Side-chain changes at a nanobody interface

The target is a DUF2188 domain-containing protein from Halieaceae, possibly one domain of it: MTDVYVVRNQLGHYWGKGKAWADGSDPRSVARFRHEDEAVNTLFELSSRDIELRGEVLAVTLSERGEPQVTPSDHPLPQEPEEDDEDAAAASGEDALSS

The starting nanobody, numbered sequentially along its chain: QVQLVESGGGLVQAGGSLRLSCGASGTGGFPGFHGWYRQASGKQRELVASILIGFPTRYADSVKGRFTISRDNAKNTVYLQMNSLKPEDTAVYYCKATTLEDGRLEHYWGQGTQVTVSS

Folding the sequences together gives this model.
């Protein structure tokens, strides 16, 4: 049986391939990990940056199309952080003060 | 259940140093994350330094080069070495550990230790 692992937060959102939370309505946007330790490491890294994160690693099966079978969340996504192609907070505020 | 006890806080003059310790005891899942946070009066709690197994240590920009986080696995203790202290570092410092228990994160906090830096 082939399972993959996904990371889900307390709002039922899934860590996405775009390095942002997704509500799970499109399984293609959900990051999946072949090995549990990869998902666990990702979850710990996320929790180090978000003091309120109450997350979990879930084993899910792949659909016939090869996408993780996840339950979409009713909870709305929060507003995205300021757009940031590269550490944009760093481009303007990475160094202590850029003037 | 993991219990965290901080020590090493106190009053110090600007330019001085302190070493905070966070001893962990009890039973729980694998503790993959340890962090030091601080909360100054009237401000939100902020991450100061963290250790995540398999990753480089991280520091808040305001403490880089002055603070060092380390772990002694034999003693199950995490340290924060704070050098070149400034009045702006005055805060209650909290230790956090995060474990994975039955697939879920469990977060544990110490009660905090006061650090006061006088000018």
């Amino acid at each position: 049986m082939t399972d993959v692992y996904v990371v889900r937060n307390q709002l039922g959102h899934y860590w996405g391939k775009g390095k942002a939370w997704a509500d799970g309505s499109d399984p293609r946007s959900v990051a999946r990990f072949r090995h549990e330790d990869e998902a666990v490491n990702t979850l710990f890294e996320l929790s180090s940056r978000d003091i309120e994160l109450r997350g979990e690693v879930l084993a899910v099966t792949l659909s016939e199309r090869g996408e993780p079978q996840v339950t979409p969340s009713d909870h709305p996504l929060p507003q995205e952080p300021e757009e940031d192609d590269e550490d944009a907070a760093a481009a303007s505020g990475e160094d202590a003060l850029s003037s | 259940q993991v219990q965290l006890v901080e020590s090493g806080g106190g009053l110090v003059q600007a330019g001085g140093s302190l070493r905070l310790s966070c001893g962990a005891s009890g039973t729980g899942g694998f503790p993959g994350f340890h962090g030091w946070y601080r909360q100054a009066s009237g401000k939100q709690r902020e991450l100061v330094a963290s250790i995540l197994i398999g990753f480089p240590t991280r520091y808040a920009d305001s403490v880089k080069g002055r603070f060092t986080i380390s772990r002694d696995n034999a003693k199950n203790t995490v340290y924060l070495q704070m050098n070149s202290l400034k009045p702006e570092d005055t805060a209650v410092y909290y230790c956090k550990a995060t474990t994975l228990e039955d697939g879920r994160l469990e977060h544990y906090w110490g009660q905090g230790t006061q650090v006061t830096v006088s000018s």

Every structure here is a computational estimate, as is every gain, loss or neutral effect.

The first mutant, F30I/L105W, ranks worse than the starting design, which remains the incumbent. Originally, binder F30 in CDR1 only grazes target F44, while L105 in CDR3 packs against target L43, F44 and G55 and forms a backbone hydrogen bond with G55. The mutant has no reliable pose. Tryptophan may be too bulky for the leucine's place, but the two changes cannot be separated.

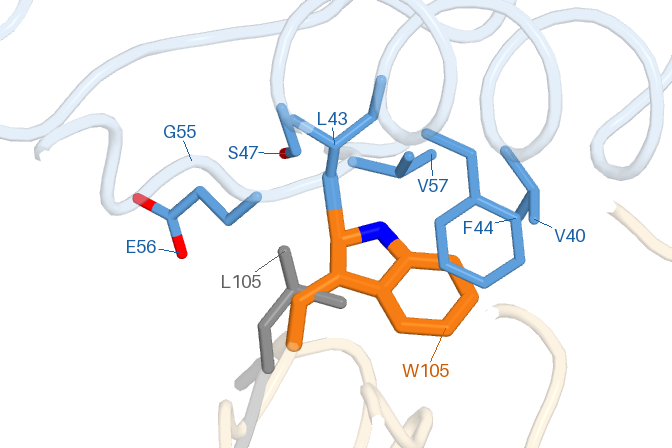
L105W near target L43, F44 and G55, with the old side chain gray, the new one orange and target residues blue. Here and below, any dashes link polar atoms that lie close in one sampled model; the text counts only contacts that most of the models share.

R58K leaves the ranking essentially unchanged and is not kept. The CDR2 arginine lies near the like charge of target R49, whereas lysine makes no lasting contact. Easing that proximity apparently gains little.

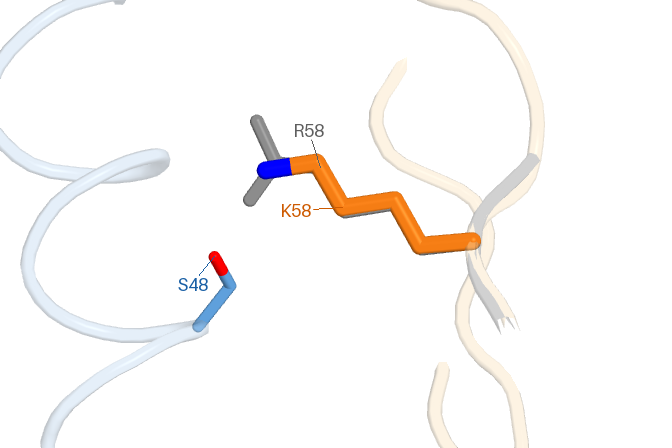
R58K with target S48, the old binder overlaid on the new pose.

With G32F/L105A, the modelled interface deteriorates. Binder G32 in CDR1 brushes target F44 in the incumbent, but this mutant cannot be placed with confidence. Alanine would give up most of the leucine's hydrophobic packing, and phenylalanine may crowd the loop. Either could be responsible.

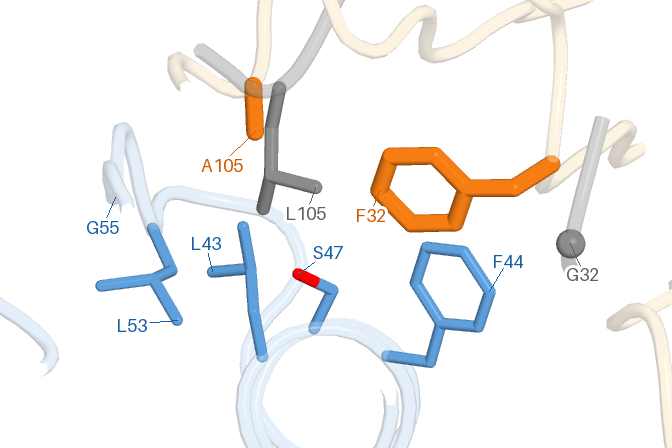
G32F/L105A with target L43, F44, S47 and G55.

T98M makes the modelled interaction stronger and becomes the incumbent. Threonine at this CDR3 position packs on target F44 alone, while methionine also reaches S47. Binder H107 gains packing on target R54, and L105 loses its packing on target G55. A longer, flexible side chain seems suited to lying along this target helix.

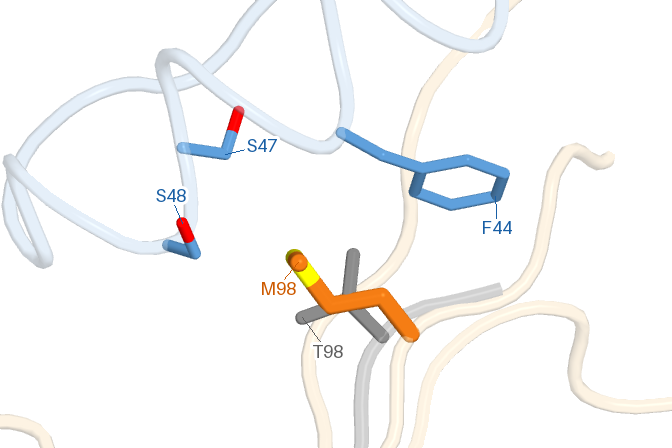
T98M beside target F44, S47 and S48.

M98I/G103L ranks worse. Isoleucine makes only marginal contact with target F44 and S47. In CDR3, L103 keeps the glycine's backbone hydrogen bond to target V57 and adds packing on E36 and V57. The pose shifts, however: binder F55 gains target E45, but F33 leaves target F44 and S48, and Y37 loses a hydrogen bond to the S48 backbone. New contacts in one loop can come at a cost elsewhere.

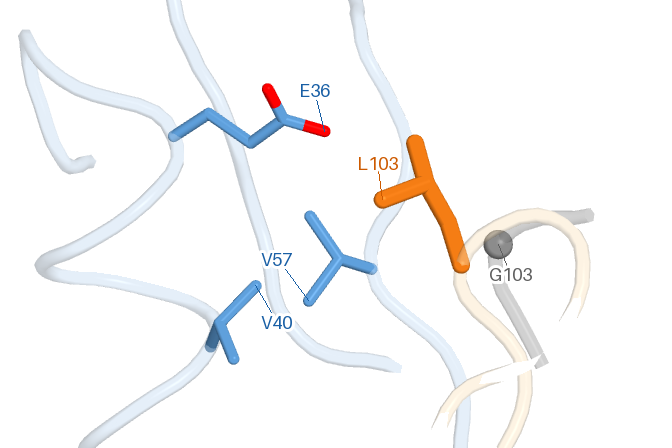
G103L among target E36, V40 and V57.

The modelled interface improves with F33W, which is carried forward. Like the phenylalanine, the CDR1 tryptophan packs on target F44 and S48, and binder H107 now hydrogen-bonds to target R54. Since position 33 keeps the same partners, the larger ring probably covers them more fully.

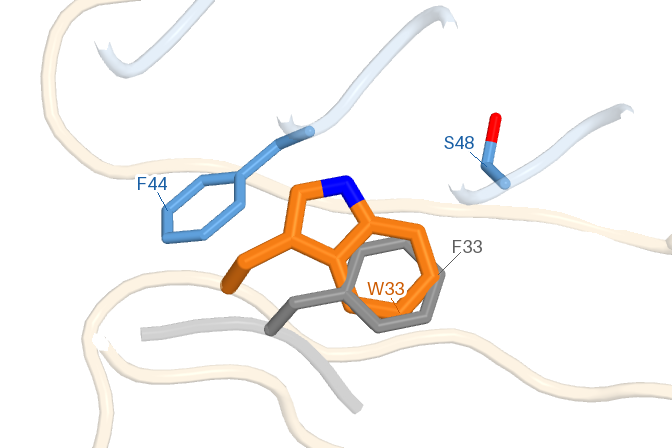
F33W against target F44 and S48.

R58Y/M98Q ranks better and takes over as the incumbent. Binder R58, by now salt-bridged to target E45 but still close to R49, gives way to a tyrosine that just grazes R49. Q98 retains packing on target F44 and adds hydrogen bonds to the F44 backbone and to S47. Binder K96 gains a hydrogen bond to the target S47 backbone, F55 picks up target E38, and R104 loses packing on target E56. Glutamine plausibly combines methionine's reach with a useful polar tip, though the gain belongs to the pair of changes.

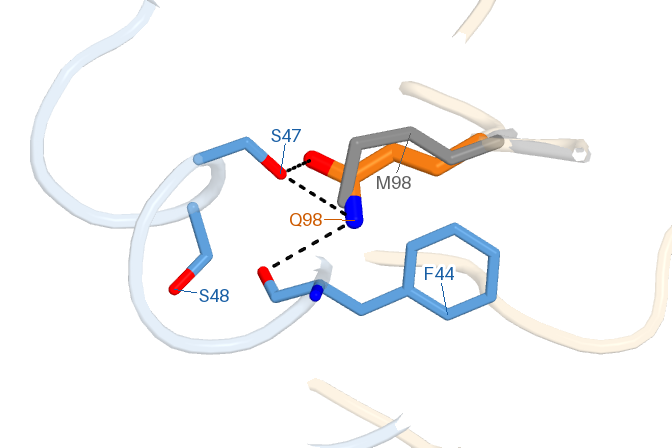
M98Q beside target F44, S47 and S48.

E106Y makes no appreciable difference, so the incumbent stays. Neither side chain at this CDR3 position has a steady target partner. Binder F55 loses its packing on target E38, evidently at little cost.

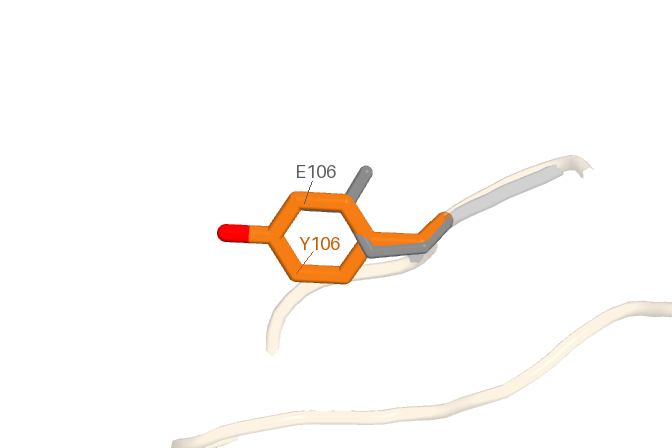
E106Y, with no target residue near enough to draw.

Y58E/L100V also ranks about level and is not adopted. Binder E58 forms a salt bridge with target R49 but sits close to E45, mirroring the arginine's situation. With opposite charges side by side on the target, attraction and repulsion may cancel. In CDR3, V100 keeps the leucine's packing on target V40 and F44 but no longer reaches V57. The contact between binder F55 and target E38 is again lost.

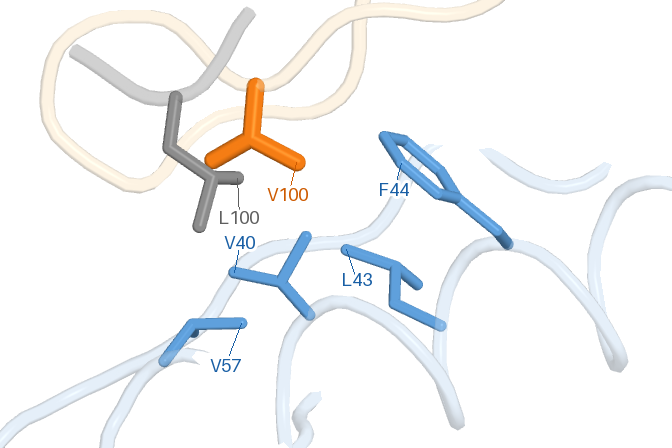
L100V with target V40, L43, F44 and V57.

For I53L/L100V, the modelled interaction holds steady and the incumbent remains. Position 53 in CDR2 has no persistent target contact with either residue. V100 again keeps target V40 and F44 while giving up V57, and binder F55 lets go of target E38. Two neutral mutants now suggest that a smaller aliphatic side chain suffices at 100.

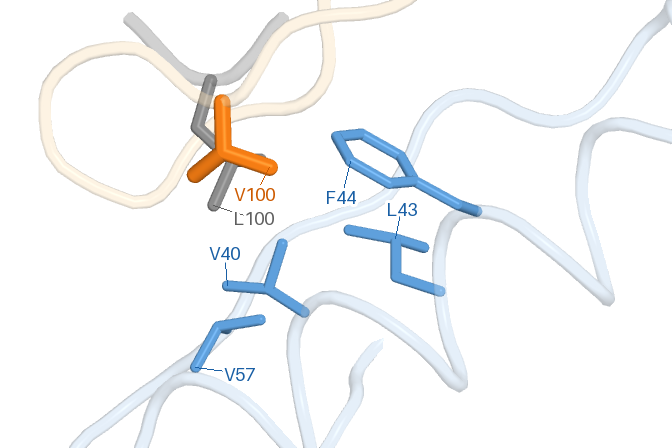
L100V in the I53L/L100V mutant, near target V40, F44 and V57.

R104I has little effect on the ranking and is set aside. The CDR3 arginine's salt bridge with target E56 is replaced by glancing contact with G55 and E56, and binder F55 loses target E38. The salt bridge thus appears dispensable, perhaps because water competes well for such charges.

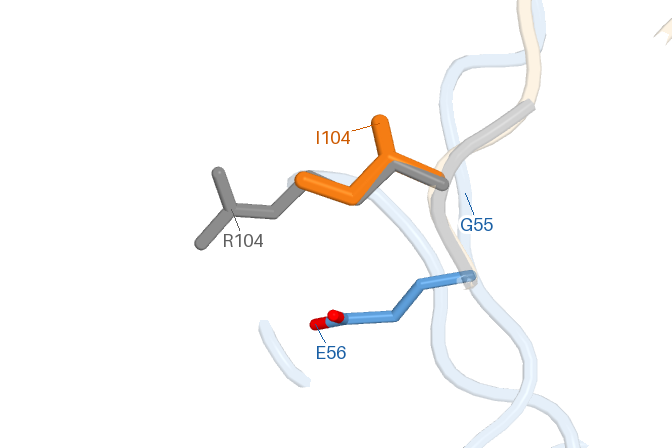
R104I near target G55 and E56, the old binder overlaid on the new pose.

With L100R, the modelled interface deteriorates sharply. Leucine packs among target V40, F44 and V57, whereas the arginine mutant finds no dependable pose. A long, charged side chain is probably a poor match for this hydrophobic patch, which offers nothing to balance the charge.

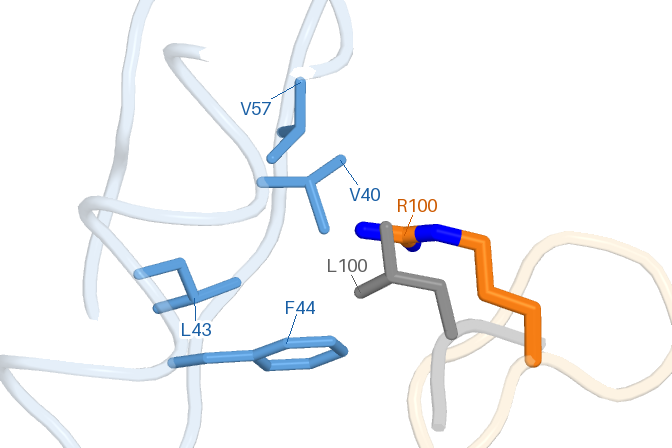
L100R overlaid on the incumbent's pose, with target V40, L43, F44 and V57.

F55S/Q98V ranks far worse. The CDR2 phenylalanine packs along target D37, E38 and N41, while serine scarcely meets N41. V98 still packs on target F44 but cannot make either of the glutamine's hydrogen bonds. Binder L105 gains target L53, which does not make up the difference. Two sets of contacts shrink at once, so their shares of the loss are unknown.

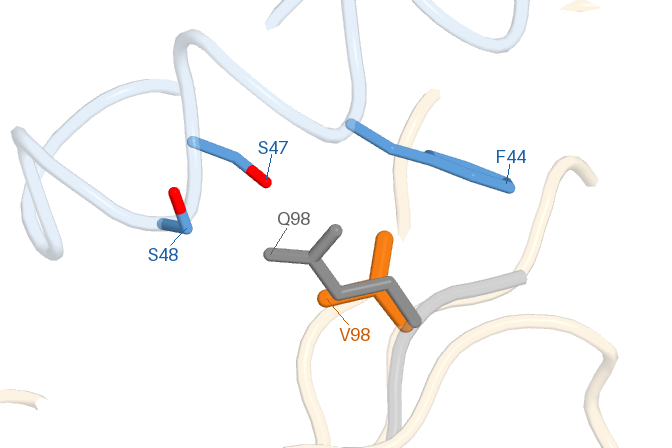
Q98V beside target F44, S47 and S48.

Y58A/R104F makes the modelled interaction weaker. Alanine gives up the tyrosine's light contact with target R49, F104 packs on target E56 in place of the salt bridge, and binder F55 loses target E38. Similar losses are tolerated in earlier mutants, so the contacts do not readily explain this result.

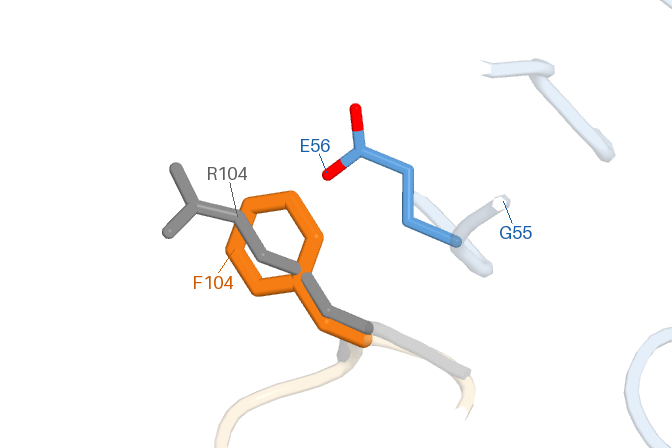
R104F near target G55 and E56, the old binder overlaid on the new pose.

K96N ranks worse than the incumbent. The CDR3 lysine hydrogen-bonds to the backbone of target S47, while asparagine has no steady contact and is presumably too short. Binder H107 trades its hydrogen bond to the target L53 backbone for packing and a hydrogen bond with S47, and framework Y37 loses its packing on target I51. The lysine may therefore help hold neighbouring contacts in place.

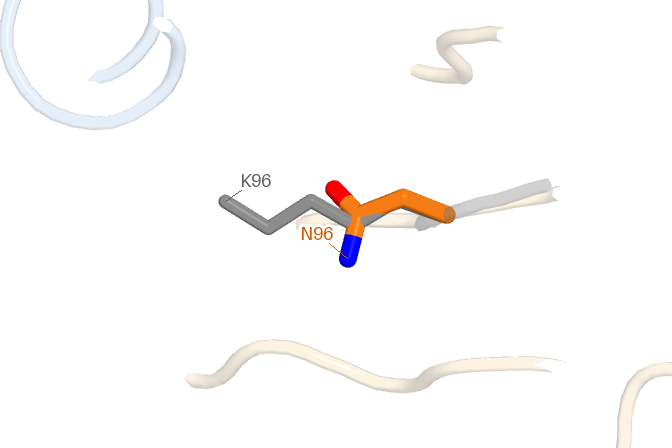
K96N, the old binder overlaid on the new pose, with no target residue near enough to draw.

Under L100W, the modelled interaction becomes much weaker. The leucine's packing on target V40, F44 and V57 gives way to no trustworthy pose. Tryptophan is hydrophobic, so size is the likely problem, which fits the tolerance of valine and the large loss with arginine.

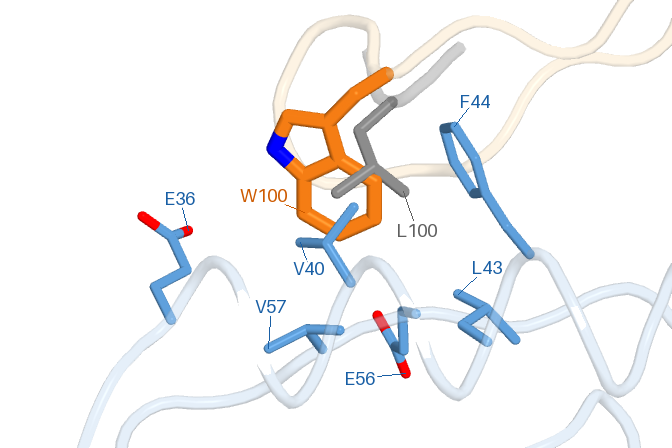
L100W with target V40, L43, F44 and V57.

The best design overall is the incumbent established by R58Y/M98Q, which differs from the start by F33W/R58Y/T98Q. It ranks far better than the starting design, and its predicted interface is moderately confident.

Its sequence is: QVQLVESGGGLVQAGGSLRLSCGASGTGGFPGWHGWYRQASGKQRELVASILIGFPTYYADSVKGRFTISRDNAKNTVYLQMNSLKPEDTAVYYCKAQTLEDGRLEHYWGQGTQVTVSS

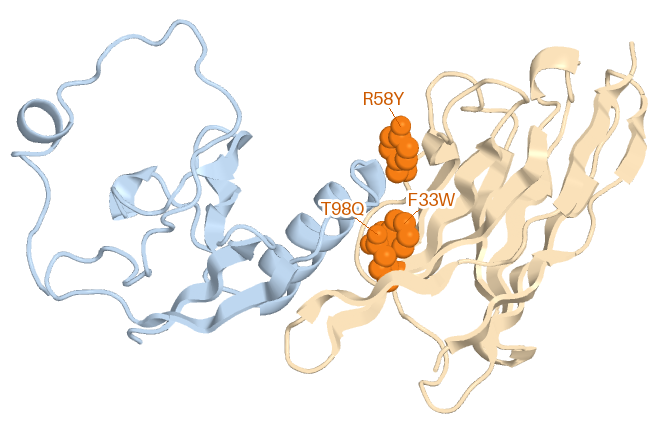
The final complex, with the target pale blue, the binder pale orange and side chains that differ from the start as orange spheres.

The predictions favor a binder that surrounds target F44 and follows its helix to S47 and S48. On the binder, this calls for a large aromatic at 33, a modest aliphatic residue such as leucine or valine at 100, and a long, flexible side chain at 98, with glutamine adding hydrogen bonds in the best design. Lysine at 96 is preferred over asparagine for reaching the target S47 backbone.

Around this core, binder L52 and F55 cover target N41, L105 packs on target L43, F44 and S47, and framework Y37 and W109 meet target I51. The backbones of binder G103 and L105 pair with target V57 and G55. F55, G103 and L105 look worth keeping, although each is replaced only alongside another change.

The predictions disfavor arginine or tryptophan at binder position 100 and, less certainly, short or beta-branched residues at 98. Salt bridges from binder positions 58 and 104 show no clear predicted benefit, and the substitutions at 53 and 106, which lack steady target contact, appear to matter little.